Reshaping a minibinder for mycothiol acetyltransferase

The target is mycothiol acetyltransferase from Pseudomonadota, possibly a single domain of it: MSTLQVQRVDYLNENDAKALVFLLDAYAQDPMGGGEALKQEATERLCADMARIPGAASFIAWLDGQPIGLINCFEGYSTFKAKPLLNVHDIAVLDGHRGQGVGQALLQAAEAHALSRGCCKLTLEVLSGNAPAMQSYKRFGFEQYELDPAAGQAQFMQKWL

The starting design is an 83-residue minibinder: SEEDEEYNRRLDALLREYSRYMREAFEARRSGKASPEEIDRYFDLAEQAAEGLQQLADEFSGANAKEARELANAFFDLLEEYR

Predicted starting complex, target first:
Amino acid sequence: MSTLQVQRVDYLNENDAKALVFLLDAYAQDPMGGGEALKQEATERLCADMARIPGAASFIAWLDGQPIGLINCFEGYSTFKAKPLLNVHDIAVLDGHRGQGVGQALLQAAEAHALSRGCCKLTLEVLSGNAPAMQSYKRFGFEQYELDPAAGQAQFMQKWL
Amino acid sequence: SEEDEEYNRRLDALLREYSRYMREAFEARRSGKASPEEIDRYFDLAEQAAEGLQQLADEFSGANAKEARELANAFFDLLEEYR
Repeated sequence: MSTLQVQRVDYLNENDAKALVFLLDAYAQDPMGGGEALKQEATERLCADMARIPGAASFIAWLDGQPIGLINCFEGYSTFKAKPLLNVHDIAVLDGHRGQGVGQALLQAAEAHALSRGCCKLTLEVLSGNAPAMQSYKRFGFEQYELDPAAGQAQFMQKWL
Repeated sequence: SEEDEEYNRRLDALLREYSRYMREAFEARRSGKASPEEIDRYFDLAEQAAEGLQQLADEFSGANAKEARELANAFFDLLEEYR
């Protein structure tokens, strides 16, 4: 009987680190993840760097010992609530394993972790053109961030340094 | 299909119940005011939602049944870890 298990990543464990890099690299090559493999430097440093980030937490979905999905989270802070929050930075499921509840299981693990930390919310960024992801997040309970509907919706913006 | 719509409706309700009761259990525990029995009752309700996913898996077939069973397994594992 196949069994899905979602387990927290130990960034310093060799098997966990290899699985996380493998999954993130597969996601990076997906069109929704950028369409290019990770740079070799990124693959070599990722888990060591994440191990040193306060509030970083990752989970891997294992199906019969095979890594098939990941979720990478970083704890932040809601200044207005004076409580931590957990940002879901990456969530990805290998092609061929989608539509089978893996994403929901990963989100639930992140939520349980956030609750154990006293977080007041989960946050994420999603491309509006990614309808399957949008539907999955709404199913889980995510909603569009708005302070005032008349002011519009928040935008995710960047400046390279 | 009608079968998929019925499955998804029941799945969605169970997912919401599980999340609600996990949240209520943690809130009660963090408050410092709830009895152990009250906290455990919320975890029992979350467990009942996970058991509902097992029943959903038994009532449906194919991809739907597989999804419900995998979610039930994952949710039981979370209860074991955090309860």

The site centres on the target helix spanning Q104 to R117. Around it lie the L4–R8 strand, F59, loops carrying S2, T3, Q100, G101 and G118, and R139 on another helix. The binder meets this surface with its first and third helices.

All structures and binding effects here are computed, not measured. Each mutant is compared with the working design, the best so far. Replacements are always in the binder, and the partners they touch belong to the target.

1. What does D12E/R23D do, when D12 forms a salt bridge with R139 and R23 rests on L115? The mutant scores far below the starting design, and the model cannot place it reliably. Glutamate keeps the charge at 12 but lengthens its reach, while aspartate shortens 23 and reverses its charge. Either could be responsible.

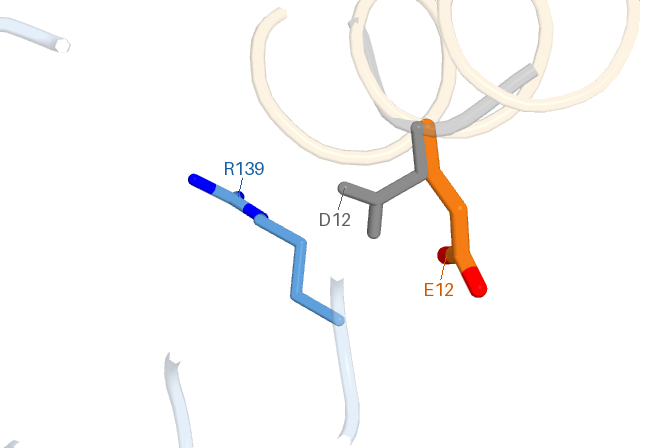
D12E near R139, with the mutant overlaid on the earlier pose, the old side chain gray, the new one orange and target residues blue. In every panel, a dashed line is a polar contact in that particular model; the discussion ignores those that don't recur across predictions.

2. How does L71V/L78A fare, given that L71 lies against G101, Q104 and A105, and L78 against Q108 and A109? It underperforms badly in silico, with no dependable pose. Both replacements remove carbon, probably leaving gaps along the target helix.

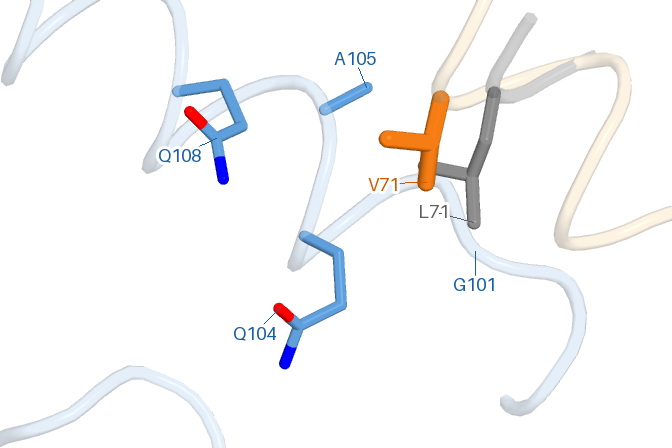
L71V with target G101, Q104, A105 and Q108.

3. What about L15V/L71G, which changes the leucine against R139 and the one over G101, Q104 and A105? This pair is predicted to impair binding severely, and its placement is uncertain. Both side chains shrink, and glycine may also destabilize the third helix.

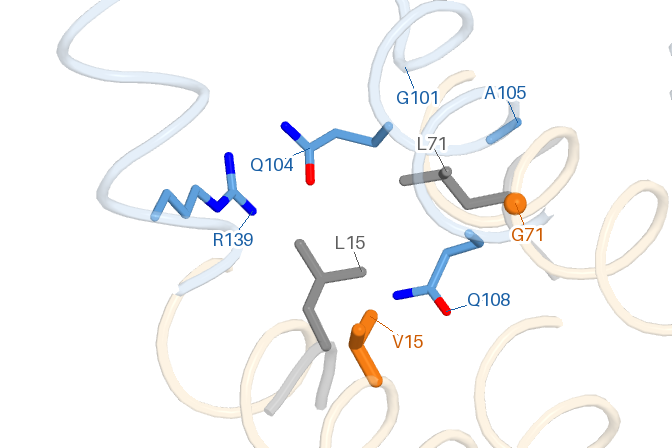
L71G and L15V with target G101, Q104, A105, Q108 and R139.

4. Does M22V/R23W help, where M22 only grazes A112 and L115, and R23 leans on L115? By the model, it is far less likely to bind. There is no trustworthy pose to explain why, though valine is a poor helix former and tryptophan may be hard to accommodate.

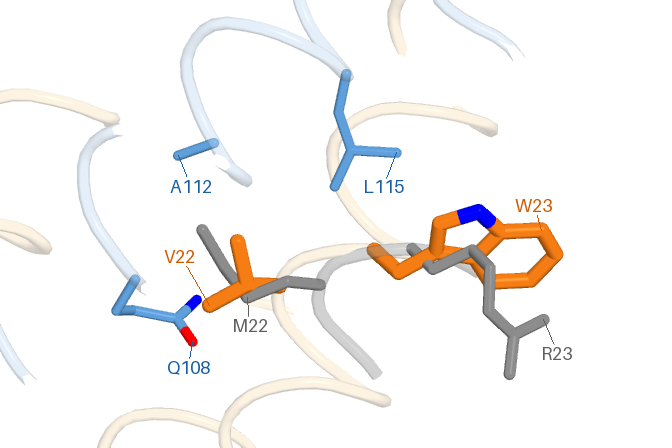
R23W and M22V with target Q108, A112 and L115.

5. What happens with D77N/E81Q, when D77 brushes L4 and Q5, and E81 has no lasting partner? The mutant outperforms the start in silico and becomes the working design. N77 lies against Q5 and hydrogen-bonds to Q7, Q81 bonds to the V6 backbone, and the binder's A74 gains contact with L4, including a backbone hydrogen bond. Amides can donate hydrogen bonds where carboxylates cannot, which probably suits this strand.

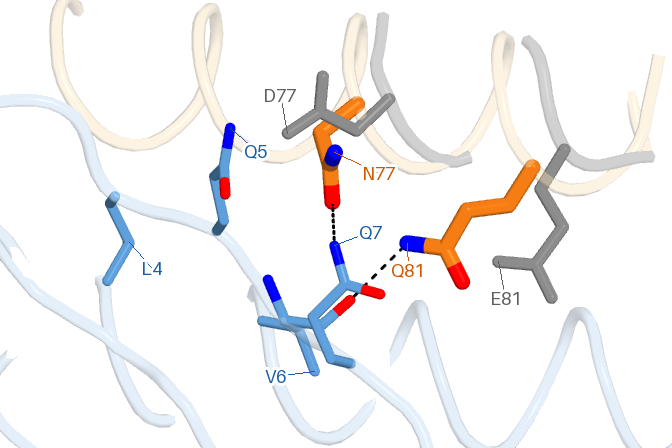
D77N and E81Q with target L4, Q5, V6 and Q7.

6. How does L15P/F75R/L78F compare, with L15 touching R139, F75 touching Q108, and L78 covering Q108 and A109? It scores far below the working design and finds no convincing pose. Proline disrupts helices, arginine adds charge to a packed surface, and phenylalanine may crowd position 78. Their effects cannot be separated.

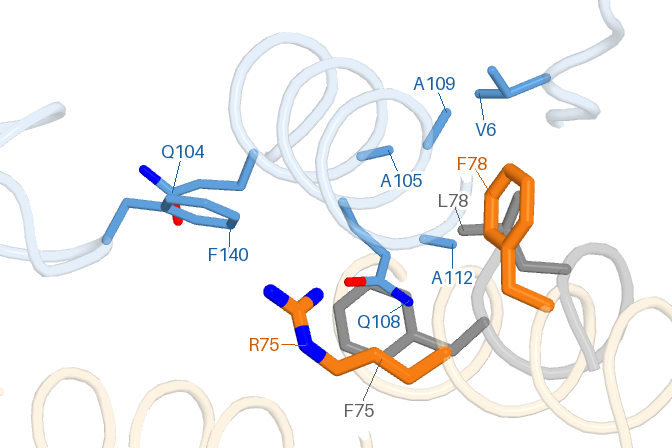
L78F and F75R with target residues including A105, Q108, A109 and A112.

7. What comes of E70Y/L71N, where E70 hydrogen-bonds to S2 and the L4 backbone, and L71 covers G101, Q104 and A105? Predicted binding is about the same, so the working design stays. Y70 lies against L4, L63 and Q100, while N71 bonds to the G101 backbone. These new contacts may offset the lost ones, so leucine is not the only workable residue at 71.

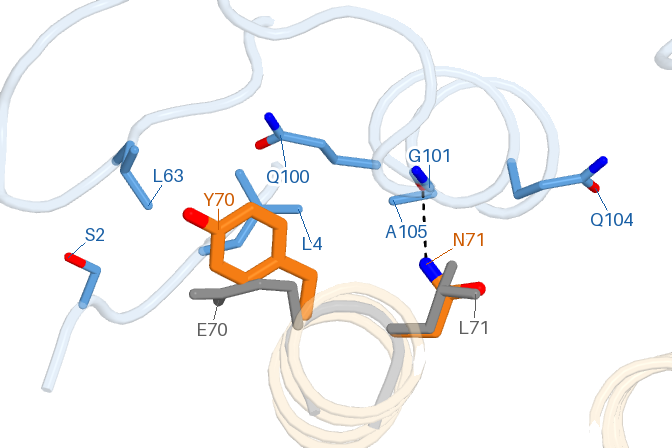
E70Y and L71N with target residues including L4, L63, Q100 and G101.

8. What follows from F26V/E67L, given that F26 rests on L115 and S116, and E67 on Q100 and G101? The mutant underperforms by a wide margin in silico. V26 keeps both partners, but L67 retains only Q100, and the binder's L71 loses A105 while its Y82 loses S116. Valine's smaller surface and a shift of the third helix may both contribute.

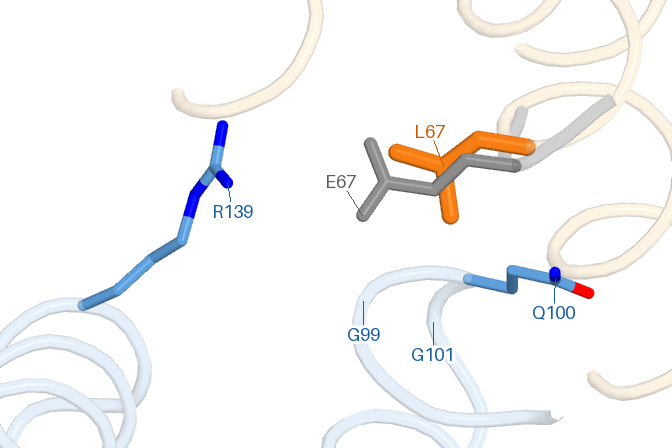
E67L with target G99, Q100, G101 and R139.

9. And R23H/R30V/L71F, where R23 touches L115, R30 bonds to the S116 backbone beside G118, and L71 covers G101, Q104 and A105? Binding is predicted to suffer greatly, and no reliable complex emerges. Valine cannot make arginine's side-chain hydrogen bond, and the rings at 23 and 71 may fit poorly.

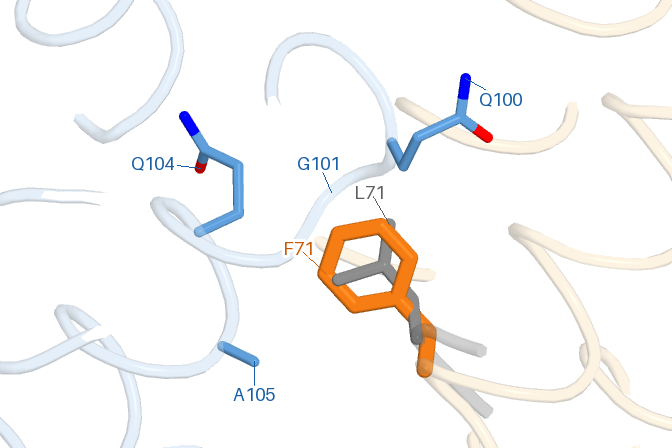
L71F with target Q100, G101, Q104 and A105.

10. Does Y18F/L78I matter, when both old residues touch Q108 and L78 also meets A109? It is predicted to improve binding, and both replacements are carried forward. F18 and I78 keep the same partners, while new contacts appear elsewhere: binder N77 to the V6 backbone, Q81 to Q7, and Y82 to H113. The pair may seat the third helix a little differently.

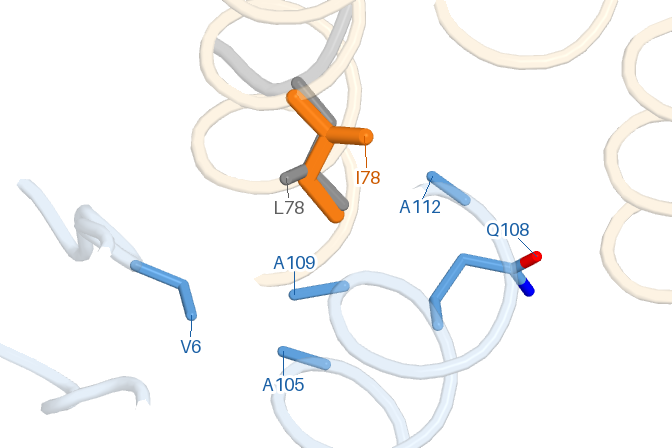
L78I with target V6, A105, Q108, A109 and A112.

11. What is the effect of R23K/Q81I, with R23 on L115 and Q81 touching Q7 and bonding to the V6 backbone? The mutant scores below the working design. K23 still reaches L115, but I81 only skims V6, and the binder's N73 and A74 lose their packing with T3 and L4. Isoleucine's inability to make that hydrogen bond plausibly loosens the hold on the strand.

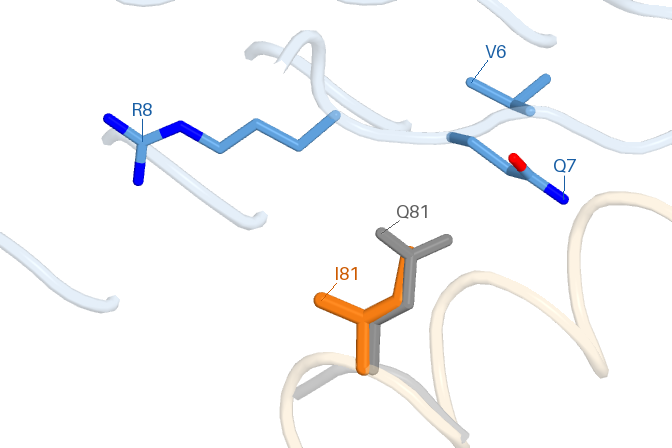
Q81I with target V6, Q7 and R8.

12. How does F26G/Q81H do, replacing the ring against L115 and S116 and the amide at V6 and Q7? The model finds it much less likely to bind. Neither new residue keeps a steady contact, and the binder's Y82 loses its bond to H113. Glycine offers no side chain, and histidine, although polar, apparently cannot match glutamine's geometry.

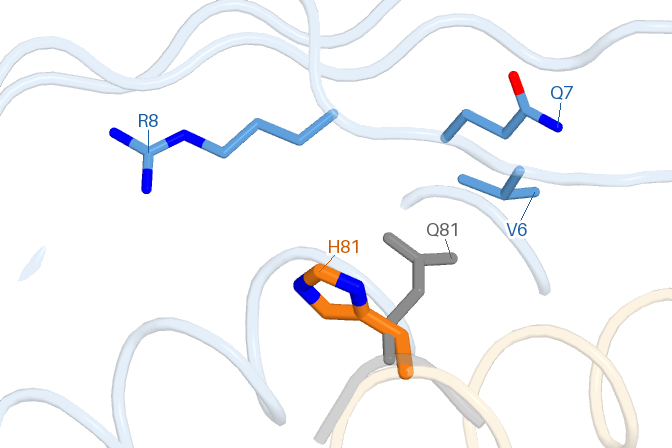
Q81H with target V6, Q7 and R8.

13. What about E70N/F75L/Y82F, where E70 bonds to S2 and L4, F75 meets Q108, and Y82 touches F59, A112, H113 and S116, hydrogen-bonding to H113? This mutant scores above the working design and replaces it. N70 stays against L4 and bonds to the Q100 backbone, L75 keeps Q108, and F82 keeps all its neighbours without the hydrogen bond. The new link to the loop may help, but no replacement is tested alone.

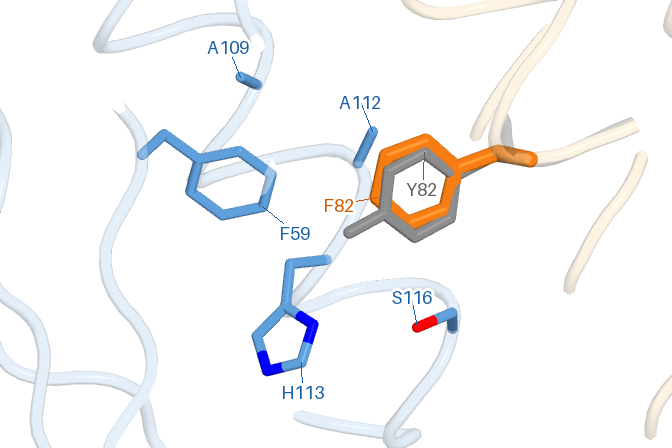
Y82F with target F59, A109, A112, H113 and S116.

14. Where does N8E/F26N/L71Y land, given N8's hydrogen bond to R139, F26 on L115 and S116, and L71 over G101, Q104 and A105? It underperforms heavily in silico. E8 hardly reaches R139 despite their opposite charges, N26 loses S116, and Y71 loses A105. The binder's R30 also lets go of the S116 backbone, suggesting a poorer fit at both ends of the target helix.

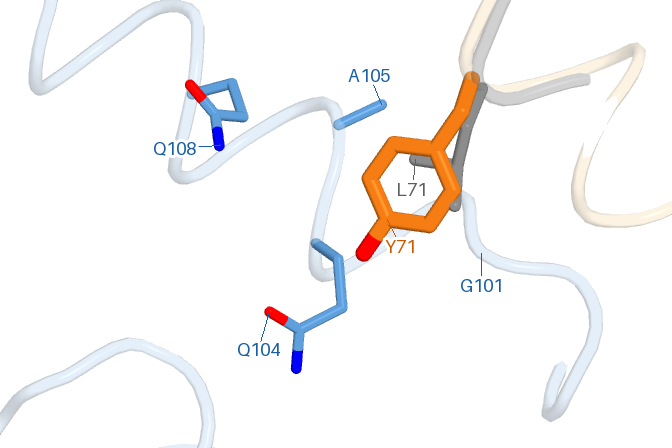
L71Y with target G101, Q104, A105 and Q108.

15. What does K66E/F82Y change, when K66 hydrogen-bonds to Q100 and F82 sits among F59, A112, H113 and S116? It scores about level with the working design and is not kept. E66 only brushes Q100, while Y82 restores the bond to H113. Either the changes cancel or neither bond matters much.

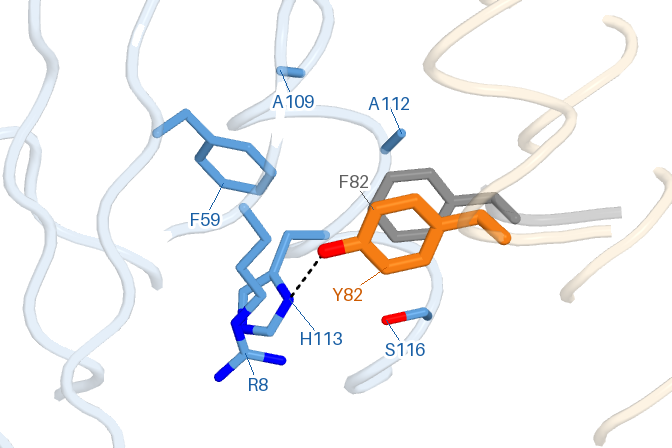
F82Y with target residues including F59, A112, H113 and S116.

16. How does A13G/N73Q fare, with A13 making no steady contact and N73 lying against T3? Predicted binding is essentially unchanged, and the working design stands. G13 remains out of contact, while Q73 keeps T3 and adds hydrogen bonds to the S2 and L4 backbones. These may be worth little, or glycine's cost to the helix may offset them.

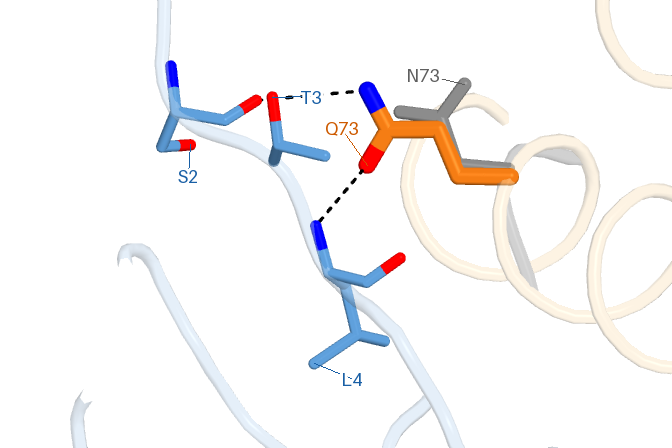
N73Q with target S2, T3 and L4.

The best design is mutant 13, carrying Y18F/E70N/F75L/D77N/L78I/E81Q/Y82F. It scores far above the start, with a confidently predicted interface: SEEDEEYNRRLDALLREFSRYMREAFEARRSGKASPEEIDRYFDLAEQAAEGLQQLADEFSGANAKEARNLANALFNILEQFR

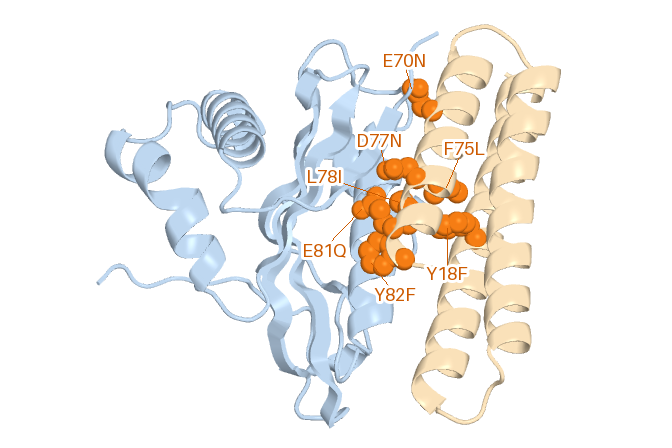
The final complex, with the target pale blue, the binder pale orange and the changed side chains as orange spheres.

The predictions favor a binder that lays hydrophobic side chains along the target helix and offers neutral amides to the neighbouring strand and loop. That means leucine at binder positions 71 and 75, isoleucine at 78, and aromatic rings at 26 and 82, with asparagine at 70 and 77 and glutamine at 81. Asparagine at 71 is tolerated alongside tyrosine at 70. On the first helix, the favored design keeps N8 and D12 against the target's R139, S19 bonded to Q108 and E111, R23 on L115, and R30 at the L115 and S116 backbone.

The predictions disfavor the mutants that shrink F26, replace R23 or Q81, put valine, glycine or a ring at 71, or put alanine or phenylalanine at 78. Every replacement comes with at least one other, so these preferences are inferences from combinations.